The target is the ribonuclease P protein component from Alphaproteobacteria.

Target sequence: MDIQTIKKRRDFLKGNNAPYAAMPSVVVQSYLRTDEVVKTDDSIMMGITCSKKVGNAVTRNRAKRRLREAGKIVLKGIGLKKTNYIFIARKAVTVKVRFTELCNDIEVGIKTIHEREAGQ

Starting minibinder sequence: DKDLYKAIAKELKDLENRLDELEKKTTDEKMKEEIKDAKDFAKQIKALLAKAAKAADSADPKELKEYFEFKLDRLEASVEDLEDELAKQ

Computed backbone of the complex, before any changes:
Amino acid sequence: MDIQTIKKRRDFLKGNNAPYAAMPSVVVQSYLRTDEVVKTDDSIMMGITCSKKVGNAVTRNRAKRRLREAGKIVLKGIGLKKTNYIFIARKAVTVKVRFTELCNDIEVGIKTIHEREAGQ
Amino acid sequence: DKDLYKAIAKELKDLENRLDELEKKTTDEKMKEEIKDAKDFAKQIKALLAKAAKAADSADPKELKEYFEFKLDRLEASVEDLEDELAKQ
């Protein structure tokens, strides 16, 4: 299982209207990569959004690191191939919450999106 | 409600102005493409905002605020990354 980082800004921004789940410590978004001839890349990809509203550079780097680590753990278990996942830091909470709660919020958020898309 | 839409629109306009400034300053073609992608995202947010404003009475203000806040956060982070990238050139 190989979790990769979204590299192109265009790919990162494609999820404007994609399904999302606003969890207490993170906002989760996901979408399938289907809009181009991506014939060979079925990897699970992750992107992290952390604007300057979250805090200074030290705080933002901590938030990004926590989201990256928590995201890898969760996506290794439940990530879907050919899917981009976006984790959006929330002011104050993403940095402060217990790591296990951050992982749980990511997991519940992803499952909520998956169930919403599958159950209909 | 009205104040919420005005605040969102102002933040979006500020981000659009920052993208315009980046476009004027950069000579890097790859960066110009990335700026264009961010501008397209901003246009999508603007269209969604206009649509939400027409349906104002049917939307929960809390849900509306959260909906646009994370979109603006995504755009702002992209603008900030581009500004940081330009500063390194």
């Amino acid at each position: 299982m190989d979790i990769q980082t979204i590299k192109k800004r265009r790919d990162f921004l494609k999820g404007n209207n994609a399904p999302y789940a606003a969890m207490p410590s993170v906002v989760v978004q996901s979408y399938l990569r289907t809009d181009e001839v991506v014939k060979t890349d079925d990897s699970i990809m992750m992107g992290i959004t952390c604007s300057k509203k979250v805090g200074n550079a030290v705080t933002r780097n901590r938030a990004k690191r926590r989201l990256r680590e928590a995201g890898k753990i969760v996506l290794k278990g439940i990530g879907l191939k050919k899917t981009n996942y976006i984790f959006i830091a929330r002011k104050a909470v993403t940095v402060k919450v217990r790591f296990t709660e951050l992982c749980n919020d990511i997991e519940v958020g992803i499952k909520t999106i998956h169930e919403r898309e599958a159950g209909q | 409600d009205k104040d919420l839409y005005k605040a969102i629109a102002k933040e979006l306009k500020d981000l659009e102005n920052r993208l315009d400034e980046l476009e004027k300053k950069t000579t890097d073609e790859k960066m110009k493409e990335e700026i264009k992608d961010a501008k397209d995202f901003a246009k999508q947010i603007k269209a969604l905002l206009a649509k939400a404003a027409k349906a104002a009475d049917s939307a929960d203000p809390k849900e509306l605020k959260e909906y646009f806040e994370f979109k603006l956060d995504r755009l702002e982070a992209s603008v900030e990354d581009l500004e940081d990238e330009l500063a390194k050139q």

All structures are computer models, and all effects on binding are predicted from those models rather than measured.

Design 1 introduces F70M and E76R into helix 3 of the binder, and predicted binding improves. F70 rests on target Y20 and V27, whereas M70 contacts Y20, Q29 and I88, suggesting that a flexible side chain reaches further across these strands. R76 keeps the contact with target S51 but replaces a salt bridge to K53 with neighbouring positive charges, and binder E11 also loses its bridge to K53. These changes look unfavorable, though neither mutation is tested alone. Design 1 becomes the parent sequence.

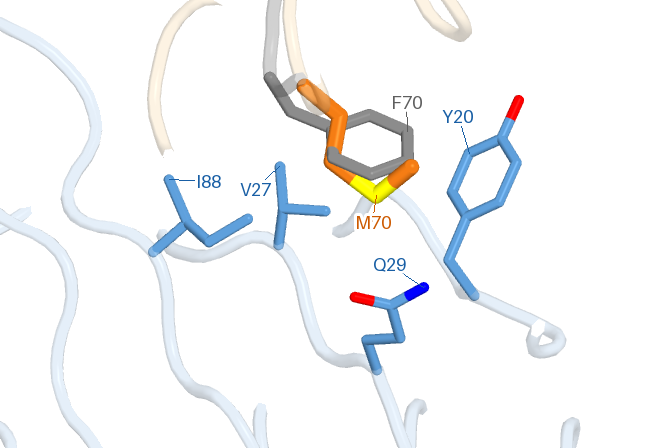
F70M with target Y20, V27, Q29 and I88, showing the old side chain in gray, the new one in orange and target residues in blue. Dashes in these pictures mark polar contacts in a single prediction; a bond that most other predictions lack is treated as absent in the text.

Design 2 combines I45L, S78T, E80Q and L82F, which together are predicted to be highly detrimental to binding. In the parent, I45 grazes target N16, S78 and L82 contact R9, and E80 lies against S51 and K52, hydrogen bonding to the K52 backbone. The variant cannot be placed reliably on the target, so its contacts offer no explanation. Lost charge near K52 and added bulk near R9 are both possible causes. The parent sequence is retained.

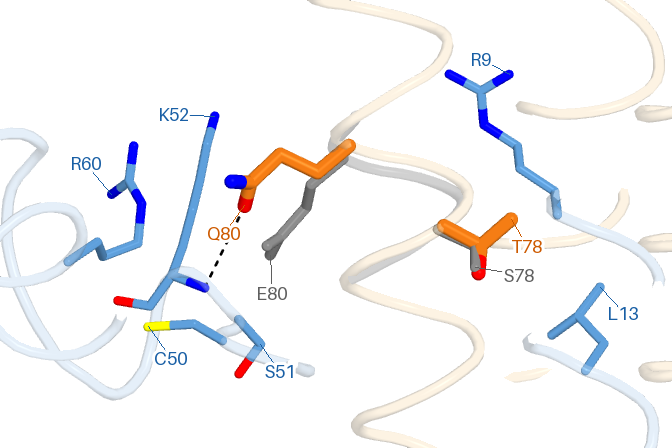
E80Q and S78T with target R9, L13, S51 and K52.

As a result of I45V and Y67V in design 3, predicted affinity holds. Binder position 45 remains marginal to target N16. V67 still contacts target Y20 but loses the tyrosine's hydrogen bond to N17, while binder E66 gains a hydrogen bond to Y20. Such gains may offset the losses, including some elsewhere on helix 3. Neither mutation is kept.

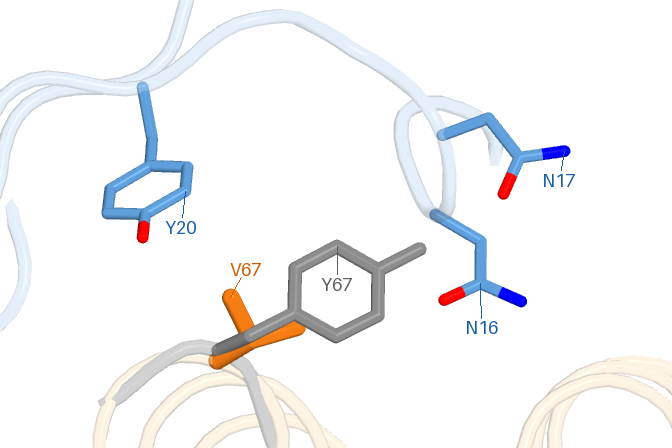
Y67V with target N16, N17 and Y20.

For design 4, carrying R76T and S78A, predicted binding is lower. T76 stays against target S51 and removes the positive charge near K53. A78 contacts target L13 but lacks the hydroxyl with which serine bonds to R9, and binder D73 loses contact with target I88. Relieving the apparent repulsion is evidently not enough to benefit this pair, and the parent sequence stands.

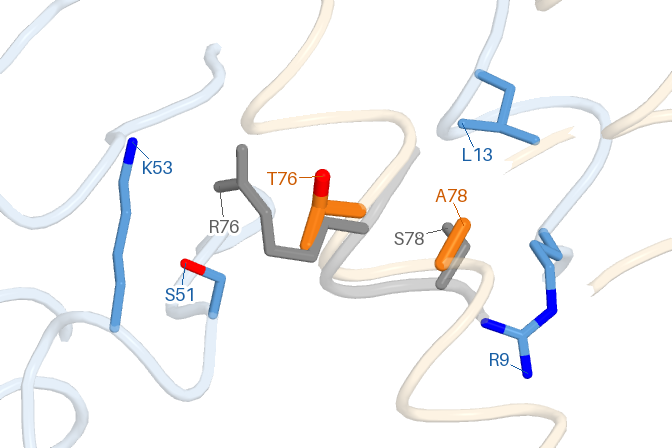
S78A and R76T with target R9, L13, S51 and K53.

With R74I alone, design 5 is expected to bind far better than the parent sequence. R74, in helix 3, hydrogen bonds to target Q29 and the backbone of F12 and K14, and lies against L13, T49 and I88. Of these partners, I74 keeps only I88. A likely explanation is that burying arginine in this partly nonpolar site on a basic protein costs more than its hydrogen bonds repay, whereas isoleucine suits the hydrophobic I88. Binder R76 also gains a hydrogen bond to target S51, while Y67 and S78 lose theirs to N17 and R9. R74I is carried forward.

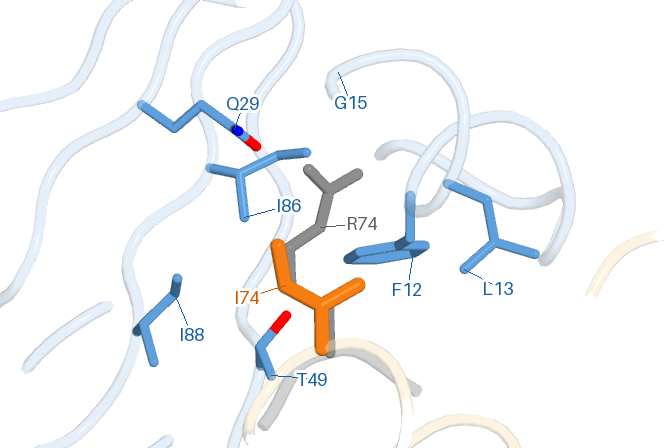
R74I with target F12, L13, Q29, T49 and I88.

Design 6 adds E66D and K71Q, and modelled binding improves. D66 contacts target A22 just as glutamate does. K71 hydrogen bonds to the side chain and backbone of target N16, while Q71 only brushes N16 and Q29. The contacts do not account for the gain. Removing another positive charge facing a basic target may help, but the mutations are not separated. Both enter the parent sequence.

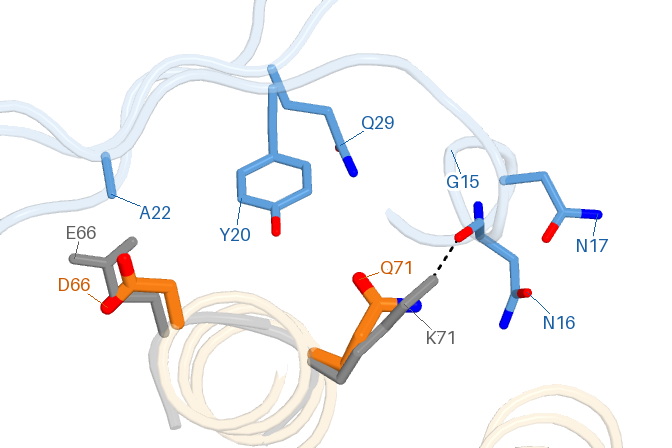
K71Q and E66D with target N16, N17, Y20, A22 and Q29.

Applied to this binder, Q44N (design 7) is predicted to be neutral. The shorter amide in helix 2 loses the hydrogen bond to target N16 and makes only slight contact with it, suggesting that this bond contributes little on its own. The parent sequence is unchanged.

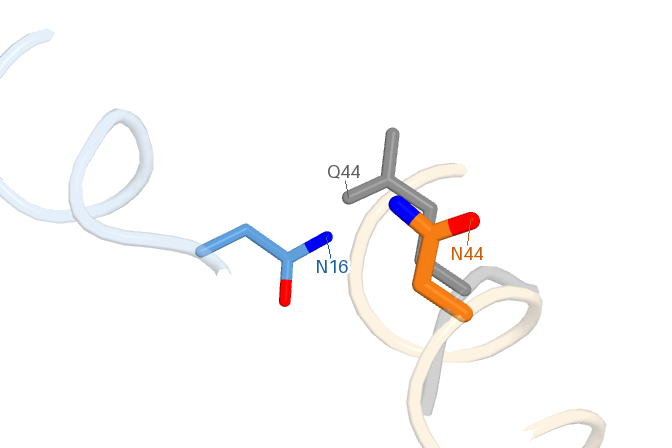
Q44N with target N16.

As a result of F41Y, Q44N, L48N and Y67F in design 8, predicted affinity increases. Y41 keeps the contact with target L13 but leaves N16. N44 now hydrogen bonds to both N16 and N17, and N48 bonds to N17 where leucine has no consistent partner. F67 stays on target Y20, giving up a hydrogen bond to the N16 backbone, and binder Q71 gains one to N17. Amides can both donate and accept hydrogen bonds, which plausibly suits this asparagine pair. Since Q44N alone is neutral, the gain appears to require at least one of the other mutations. All four are carried forward.

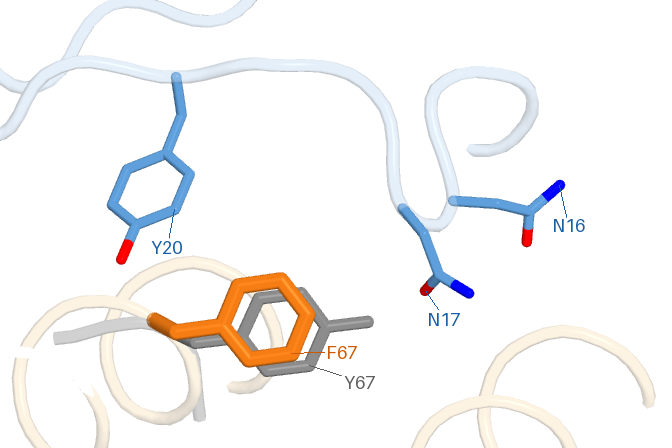
Y67F with target N16, N17 and Y20.

For I35V and L82M in design 9, predicted binding is steady. Binder position 35 has no persistent target contact with either side chain, and M82 lies against target R9 as leucine does. These conservative hydrophobic exchanges are not retained.

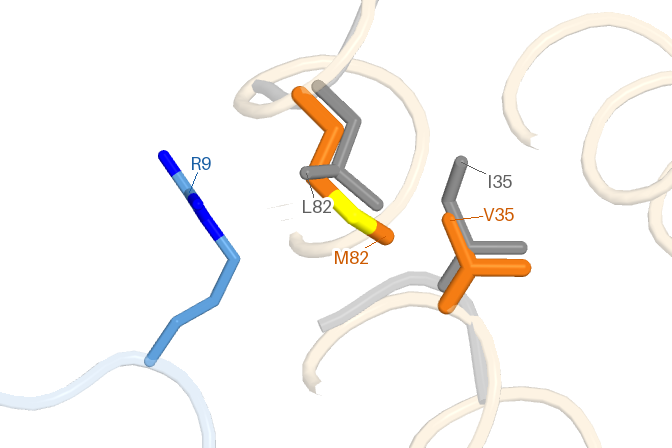
L82M and I35V with target R9.

Design 10, with E34D, Y41N, M70F and R76Q, is expected to bind far less well than the parent sequence. D34 preserves the salt bridge to target R9, and N41 stays on L13, adding a hydrogen bond to its backbone. F70 contacts target Y20, V27 and Q29 but not I88. Q76 moves from S51 to K53, and binder E11 regains its salt bridge to K53. Binder N44 and Q71 both lose their hydrogen bonds to N17. Poorer contact with I88, S51 and N17 may each contribute, and no single mutation can be blamed. The design is set aside.

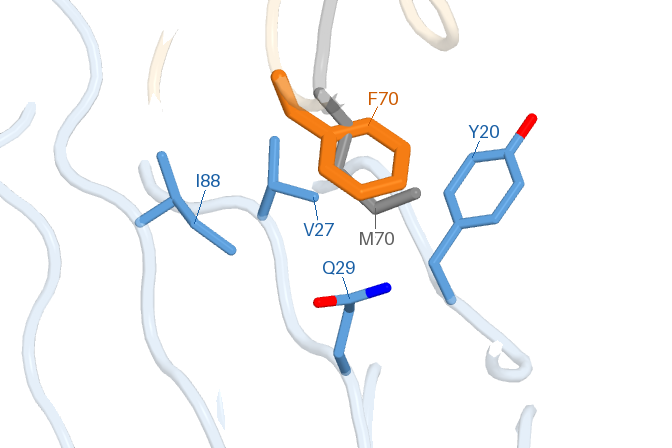
M70F with target Y20, V27, Q29 and I88.

After S78N in design 11, predicted binding is essentially unchanged. S78 only skims target L13, whereas N78 lies against L13 and R9 and hydrogen bonds to R9. The extra contacts bring no clear benefit, perhaps because R9 is already well engaged by acidic binder residues. The parent keeps S78.

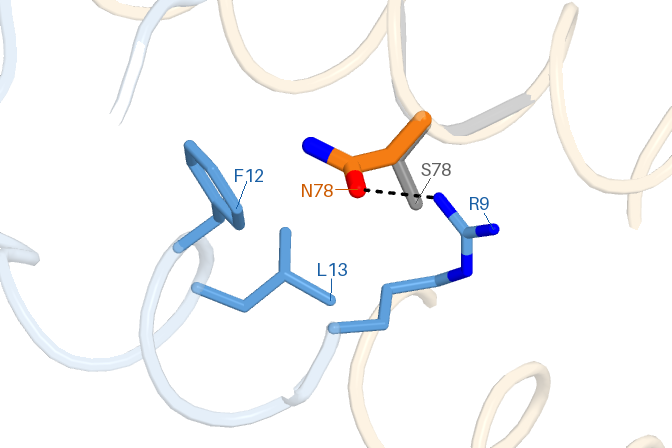
S78N with target R9, F12 and L13.

In design 12, D81E is predicted to be neutral for binding. Both carboxylates form a salt bridge with target R9, whose long, flexible side chain can presumably accommodate either length. The parent keeps D81.

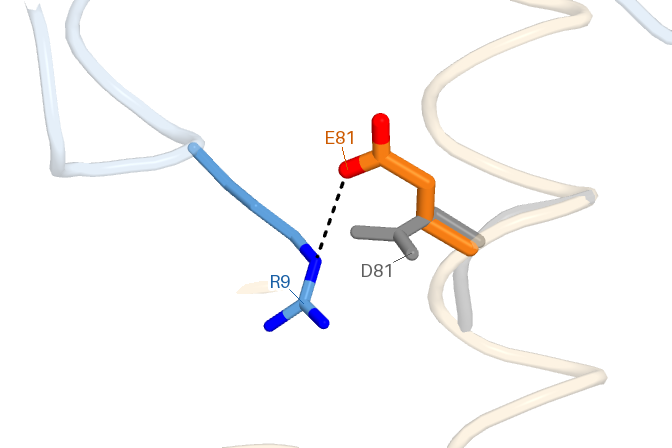
D81E with target R9.

As a result of D66W, F67Y, D73G and D84E in design 13, predicted affinity decreases sharply. W66 still contacts target A22, Y67 stays on Y20 and adds a hydrogen bond to N17, and E84 maintains the salt bridge to K52. G73 loses the aspartate's contact with target I88 and comes only marginally near T49 and S51. Binder M70 also leaves I88, and Q71 loses its bond to N17. Glycine may loosen helix 3 and uncover I88, but the loss of two negative charges or the bulk of tryptophan could also matter. None of the mutations is kept.

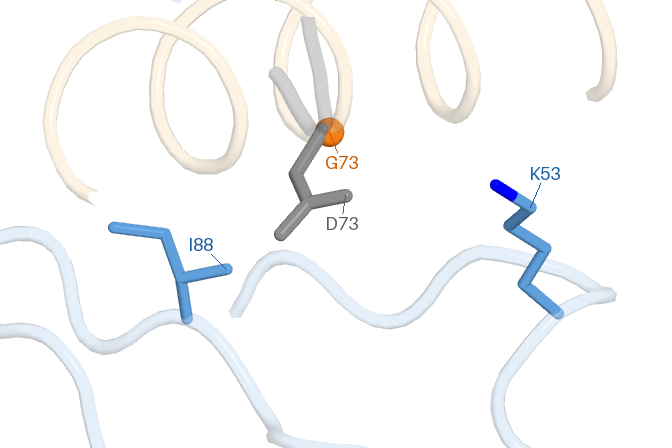
D73G with target K53 and I88.

For design 14, carrying I8V and F67L, predicted binding is steady. Binder position 8, in helix 1, makes no lasting target contact in either form. L67 rests on target Y20 as phenylalanine does, which suggests, as valine does in design 3, that this contact needs no aromatic ring. The parent sequence stands.

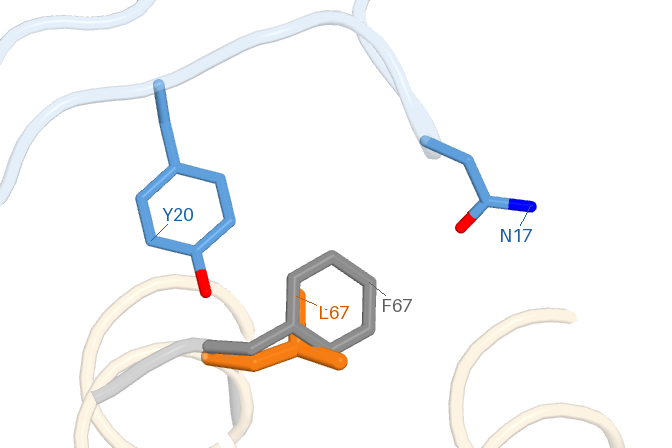
F67L with target N17 and Y20.

Once A38V and D81N are introduced in design 15, binding is expected to decrease relative to the parent sequence. A38 is only loosely in contact with target L13, while the larger V38 meets R9, and binder E34 no longer packs against that arginine. Uncharged N81 loses the salt bridge to R9 and scarcely reaches it. Given that D81E is tolerated, the lost charge is a plausible cause, although crowding by valine cannot be excluded. Both mutations are discarded.

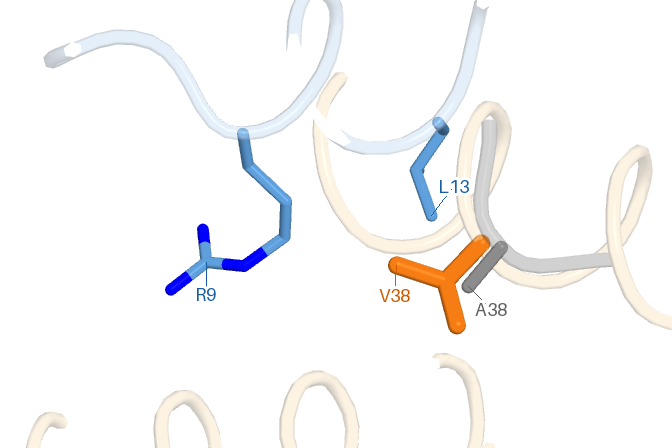
A38V with target R9 and L13.

Design 16 tests L82M alone, and modelled binding is unchanged. Methionine takes over the leucine's contact with target R9, consistent with design 9 and with either side chain fitting along the arginine. The parent keeps L82.

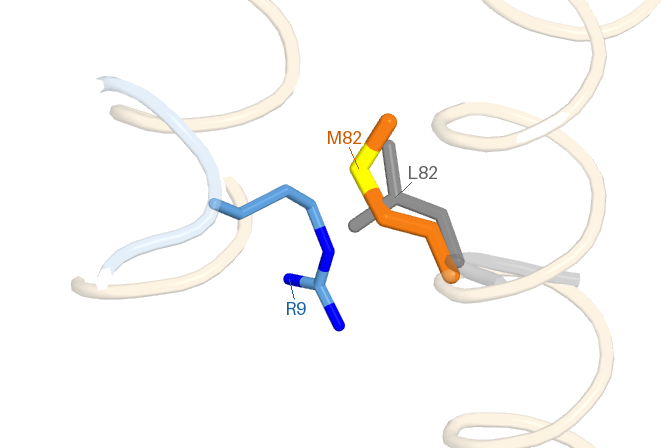
L82M with target R9.

The best sequence overall is design 8, which is predicted to bind far better than the starting binder and has a confidently modelled interface. It carries F41Y, Q44N, L48N, E66D, Y67F, F70M, K71Q, R74I and E76R.

Final sequence: DKDLYKAIAKELKDLENRLDELEKKTTDEKMKEEIKDAKDYAKNIKANLAKAAKAADSADPKELKDFFEMQLDILRASVEDLEDELAKQ

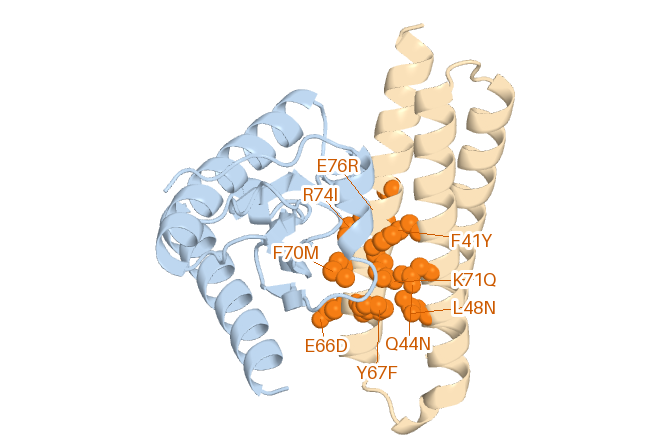
The final complex, with the target in pale blue, the binder in pale orange and side chains that differ from the start as orange spheres.

The predictions favor a binder that covers the target's strands with nonpolar side chains from helix 3. The clearest preference is for isoleucine over arginine at binder position 74, against target I88. Methionine at 70 spans target Y20, V27, Q29 and I88, and position 67 accepts an aromatic or aliphatic side chain against Y20. On helix 2, an aromatic residue at 41 covers target L13. The target's N16 and N17 appear best met by neutral amides at binder positions 44, 48 and 71, though that evidence comes from combined mutations.

Around this core, the favored models pair acidic residues with the target's basic ones: binder E34, D81 and E85 with R9, D37 with R10, and E80 and D84 with K52. Binder R76 is an exception, bonding to target S51 despite the nearby K53, and both designs that replace it fare worse. The predictions argue against arginine at 74 and, less directly, against glycine at 73, neutralizing 80 or 81, and losing contact with target I88 or N17. Conservative changes at binder positions 8, 35 and 45, or from leucine to methionine at 82, appear to offer little.